# Editing a nanobody against a Dabb family protein

The surface this nanobody covers is mostly helical. It belongs to a Dabb family protein from an unclassified Aureispira, and it mixes aromatic and small nonpolar side chains with several acidic ones.

Target sequence, possibly one domain of the protein: MGCKLEKMLRHIVLFKIFDPEHNIPKAMAFFYTLPEIEEVQHFSLQQDQDSILLYTEFESKAALKIYLEHDIHTEVKRNTERLIEEKKIFDF

Starting nanobody: QVKLQQSGGGLVQPGGSLRLSCAASESISGKAAMGWYRQAPGNQRELVATIYRYGYISYADSVKGRFTISRDNAKNTVYLQMNNLEPGDTAVYYCNLLIWRLGVPPKEYWGQGTQVTVSS

All structures and outcomes here come from computation, with nothing measured by experiment. Residues are numbered sequentially along each chain, without an antibody numbering scheme.

At the start, the binder's CDR2 lies along the target stretch from P25 to E36, while CDR3 reaches target K26, F30, T33 and the helix from D71 to N79. Each design is built on, and compared with, the best one so far, called the reference.

## W to F at position 100, L to T at position 102

The predicted effect of W to F at position 100 with L to T at position 102 is a reduction in binding. In the reference, binder W100 rests against target F30, T33, E75 and V76, and binder L102 against D71, I72 and E75. Both replacements offer less nonpolar surface, which may matter here, but the variant has no reliable pose to check this against.

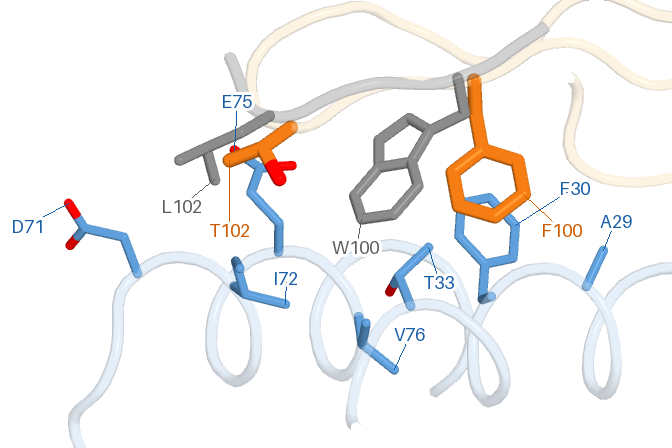
Positions 100 (W to F) and 102 (L to T) near target F30, T33, I72 and E75, with old side chains gray, new ones orange and target residues blue. In every panel, a dashed line is a polar contact in that particular model; the text counts only contacts that most of the models share.

## Y to F at position 56, L to F at position 102

Y to F at position 56 with L to F at position 102 hurts predicted binding. The first edit removes a hydroxyl from the ring lying on target Y32, and the second puts a rigid ring where leucine fits against target I72. The model cannot place this variant with confidence, so either could be responsible.

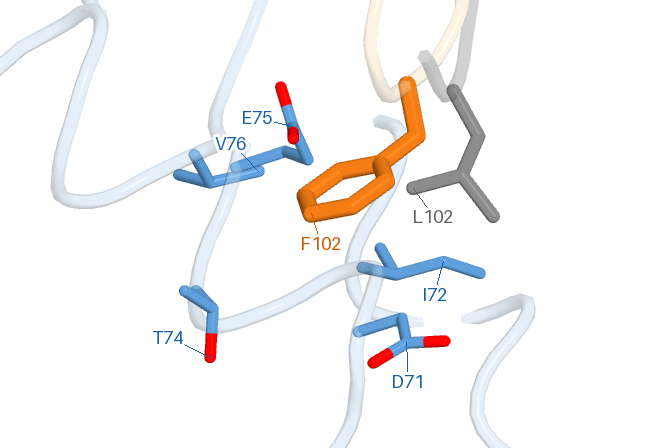
L to F at position 102, overlaid on the reference pose beside target D71, I72 and E75.

## Y to V at position 54, Y to P at position 56

With Y to V at position 54 and Y to P at position 56, the modelled complex is likely much looser. Valine cannot make the hydrogen bond that binder Y54 offers target E36. Proline removes the ring lying on target Y32 and may also distort CDR2. No dependable pose emerges.

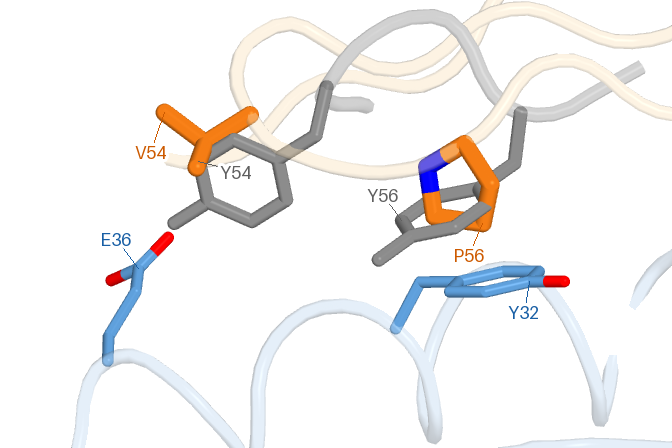
Y to V at position 54 and Y to P at position 56, with target Y32 and E36.

## Y to N at position 56, S to Q at position 58

Y to N at position 56 with S to Q at position 58 is predicted to be strongly unfavorable. Binder S58 hydrogen-bonds to target Q47, and the longer glutamine may not suit that spacing, while asparagine offers target Y32 less surface. The variant's placement is uncertain, and the two effects cannot be separated.

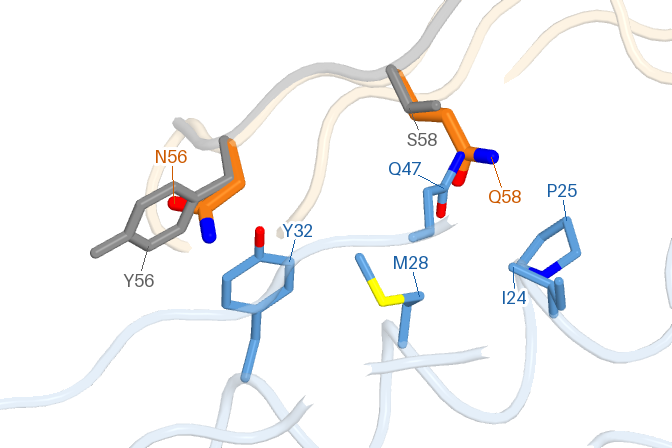
Y to N at position 56 and S to Q at position 58, overlaid on the reference pose near target P25, Y32 and Q47.

## T to I at position 50, S to I at position 58

If you change T to I at position 50 and S to I at position 58, predicted binding drops sharply. Binder T50 only grazes target P25, and S58 bonds to target Q47. Two bulkier, beta-branched side chains might crowd this spot, although there is no trustworthy pose to show it.

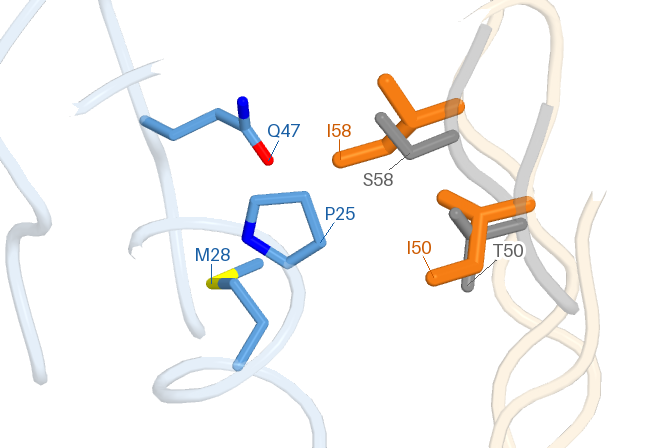
T to I at position 50 and S to I at position 58, with target P25, M28 and Q47.

## Y to I at position 56, G to E at position 103

Per the model, Y to I at position 56 with G to E at position 103 probably lowers affinity greatly. Isoleucine replaces the flat ring on target Y32. Binder G103 sits just next to target E75, so glutamate could bring charge repulsion as well as a less flexible backbone. The new contacts remain unresolved.

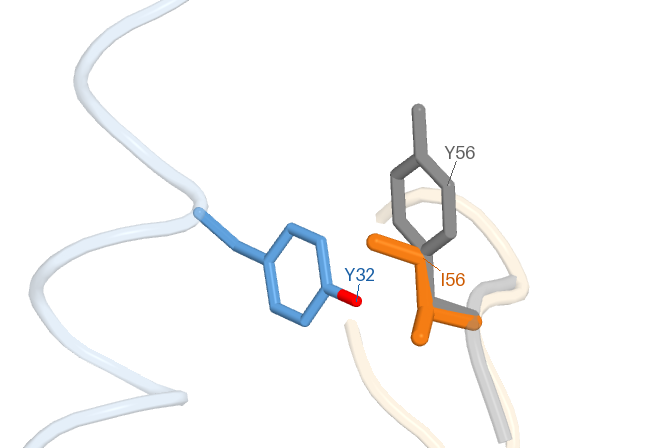
Y to I at position 56, overlaid on the reference pose beside target Y32.

## Y to M at position 52, Y to L at position 56

The computed effect of Y to M at position 52 with Y to L at position 56 is a large reduction in binding. Binder Y52 spans target P25, M28, A29 and Y32, and Y56 also touches Y32. Flexible aliphatic chains may cover this patch poorly, and the variant finds no convincing pose.

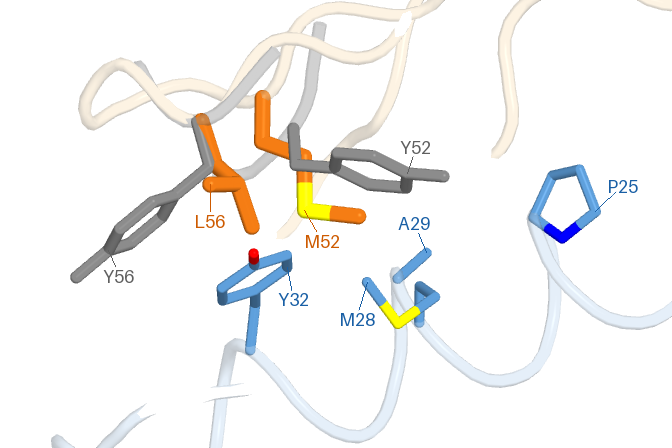
Y to M at position 52 and Y to L at position 56, overlaid on the reference pose near target P25, M28, A29 and Y32.

## S to K at position 58, L to I at position 102

S to K at position 58 with L to I at position 102 badly hurts predicted binding. A long, charged lysine replaces the small partner of target Q47, and isoleucine shifts the branch point of the side chain on target I72. Without a reliable pose, the cause stays open.

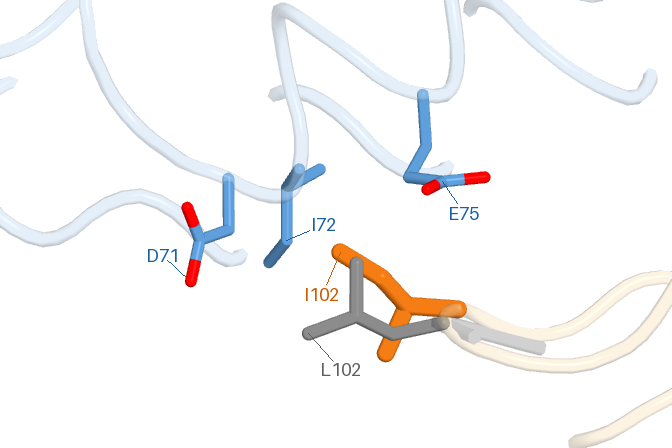
L to I at position 102, overlaid on the reference pose beside target D71, I72 and E75.

## Y to W at position 54, E to D at position 108

The complex bearing Y to W at position 54 and E to D at position 108 is predicted to be looser. Tryptophan replaces the hydroxyl bonded to target E36 with a larger ring, and aspartate shortens the binder's side of a salt bridge to target K26. The pose is too uncertain to say which matters.

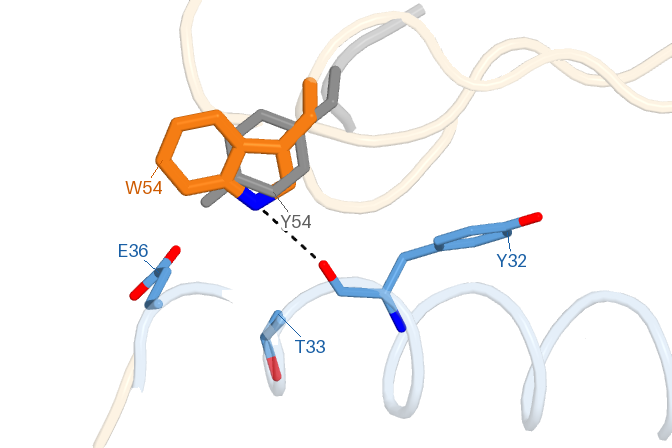
Y to W at position 54, with target Y32, T33 and E36.

## Y to F at position 52, G to E at position 103

Y to F at position 52 with G to E at position 103 is highly unfavorable in the model. The ring facing target M28 and A29 loses its hydroxyl, and an acid again appears near target E75. Either could explain the result, as no firm pose is found. The starting nanobody remains the reference.

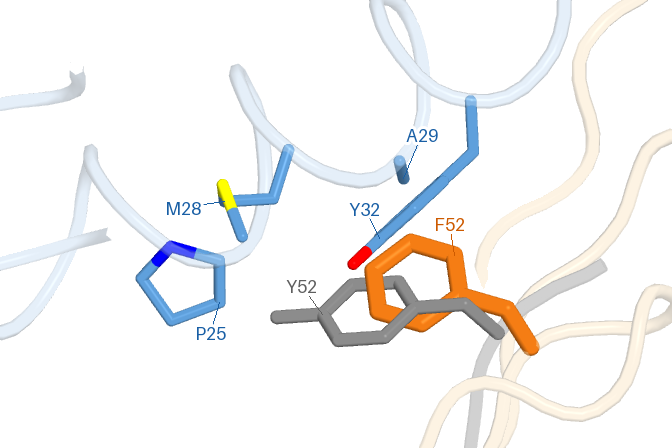
Y to F at position 52, overlaid on the reference pose near target P25, M28, A29 and Y32.

## A to L at position 32, Y to N at position 54

If you change A to L at position 32 and Y to N at position 54, predicted binding rises greatly. In CDR1, binder A32 hardly reaches target A29, whereas leucine settles against both A29 and F30, plausibly filling a nonpolar gap. Binder N54 gives up tyrosine's contacts with target E36 and lies against target Y32 instead.

Elsewhere, binder Q44 meets target H22, while binder L47, R53 and S58 lose contacts with target E21, T33 and Q47 respectively. The gain comes despite several lost hydrogen bonds and cannot be assigned to one edit. Both carry forward in the new reference.

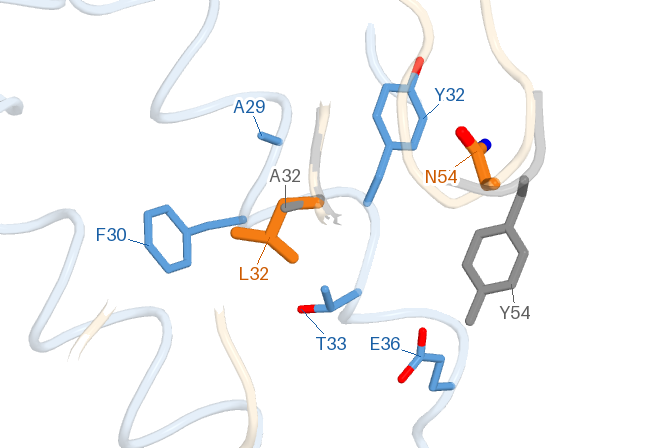
A to L at position 32 and Y to N at position 54, with target A29, F30, Y32 and E36.

## Y to F at position 52, L to F at position 98

According to the model, Y to F at position 52 with L to F at position 98 probably lowers affinity a great deal. Binder F52 keeps tyrosine's contacts with target M28, A29 and Y32. Binder F98 lies against target K26, A29 and F30, where leucine only brushes the last two. Binder Q44 loses target H22, but the contacts hardly explain so large a drop.

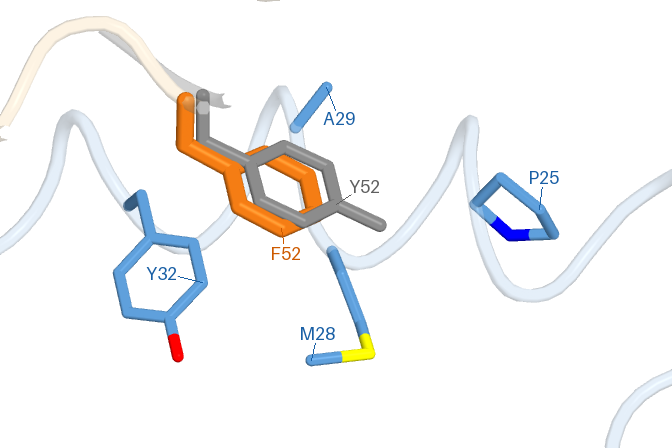
Y to F at position 52, with target P25, M28, A29 and Y32.

## L to F at position 98, E to D at position 108

The predicted effect of L to F at position 98 with E to D at position 108 is an improvement. The ring of binder F98 again reaches target K26, A29 and F30, probably filling space that leucine leaves open. Binder D108 keeps the salt bridge to K26, and binder R53 regains target T33. This design becomes the reference.

Since F98 is compatible with a gain, the previous loss more likely reflects the missing hydroxyl at position 52, though neither edit is tested alone.

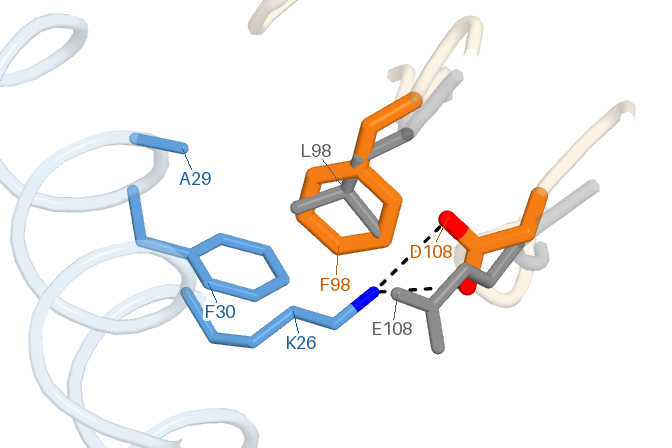
L to F at position 98 and E to D at position 108, with target K26, A29 and F30.

## W to Y at position 100, G to N at position 103

W to Y at position 100 with G to N at position 103 severely hurts modelled binding. Binder Y100 stays on target F30, touches N79 and hydrogen-bonds to E75, R78 and N79, but gives up tryptophan's packing on T33, E75 and V76. Binder N103 lacks glycine's backbone hydrogen bond to E75 and only skims R78.

Binder L102 also leaves target D71 and I72, and binder P106 leaves N79. The new polar contacts apparently cannot pay for the packing lost across CDR3.

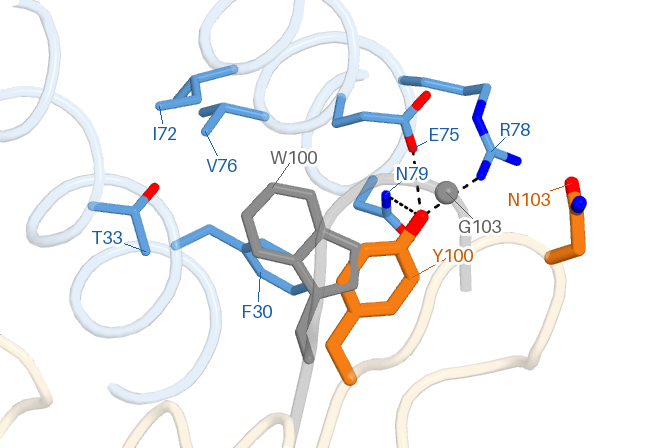
W to Y at position 100 and G to N at position 103, with target F30, E75, V76, R78 and N79.

## Y to N at position 56, S to L at position 58

With Y to N at position 56 and S to L at position 58, the predicted complex is likely tighter. Binder N56 still touches target Y32. Leucine trades the hydrogen bond that S58 makes to target Q47 in this reference for packing on the nonpolar ring of target P25. Binder Y52 gains a hydrogen bond to the P25 backbone, while R53 loses target T33. Both edits are kept.

N56 fared badly alongside Q58 in the starting nanobody, so its partner edit or the changed background probably matters.

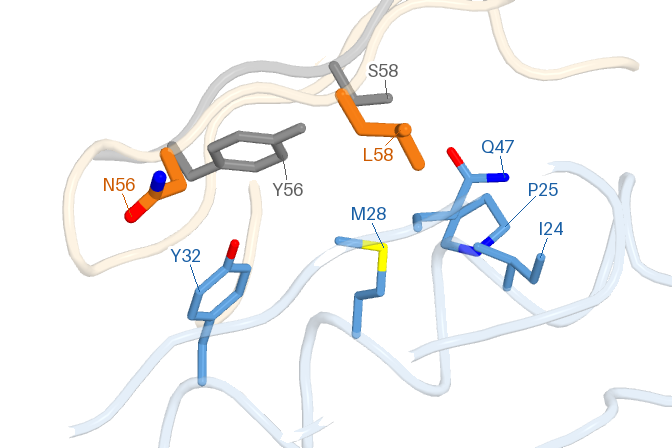
Y to N at position 56 and S to L at position 58, with target P25, Y32 and Q47.

## Y to H at position 52, N to D at position 54

Y to H at position 52 with N to D at position 54 is expected to be very unfavorable for binding. Histidine is probably too short to keep tyrosine's bond to the target P25 backbone. Aspartate adds negative charge beside target Y32, not far from E36. The variant has no dependable pose, so both explanations are inferences, and the reference stands.

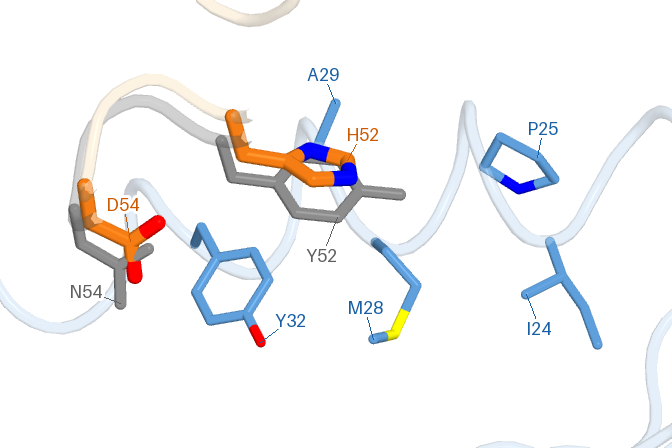
Y to H at position 52 and N to D at position 54, with target P25, M28, A29 and Y32.

## What the target wants from a binder

The best design carries L32, N54, N56, L58, F98 and D108. It has a confidently modelled interface and is predicted to bind far better than the start.

Its sequence: QVKLQQSGGGLVQPGGSLRLSCAASESISGKLAMGWYRQAPGNQRELVATIYRNGNILYADSVKGRFTISRDNAKNTVYLQMNNLEPGDTAVYYCNLFIWRLGVPPKDYWGQGTQVTVSS

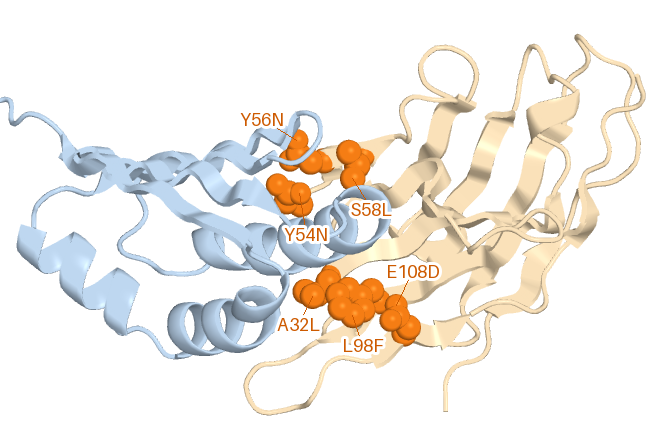
The whole final complex, with the target pale blue, the binder pale orange and side chains that differ from the start as orange spheres.

The predictions favor nonpolar coverage of target P25, A29 and F30, supplied by binder L32, L58 and F98. They favor tyrosine at binder position 52, where the ring packs along the helix and the hydroxyl can reach the P25 backbone. Against target Y32, small neutral amides suffice at positions 54 and 56. In CDR3, the favored arrangement is a large W100 between the helices, L102 on target I72, G103 with its backbone bonded to E75, and P106 on F30 and N79.

Around this core, binder R53 pairs with target E36, an acid at binder position 108 pairs with target K26, and framework Q44 and R45 hydrogen-bond to target H22. Binder E46 remains close to the like-charged target E21, and no design tests it.

Every design that replaces binder Y52, W100, L102 or G103 fares worse, as does every one that adds an acid near target E36 or E75. Because all edits come in pairs, these are patterns rather than isolated effects, but the predictions favor avoiding such changes, and avoiding any trade of broad packing for extra hydrogen bonds.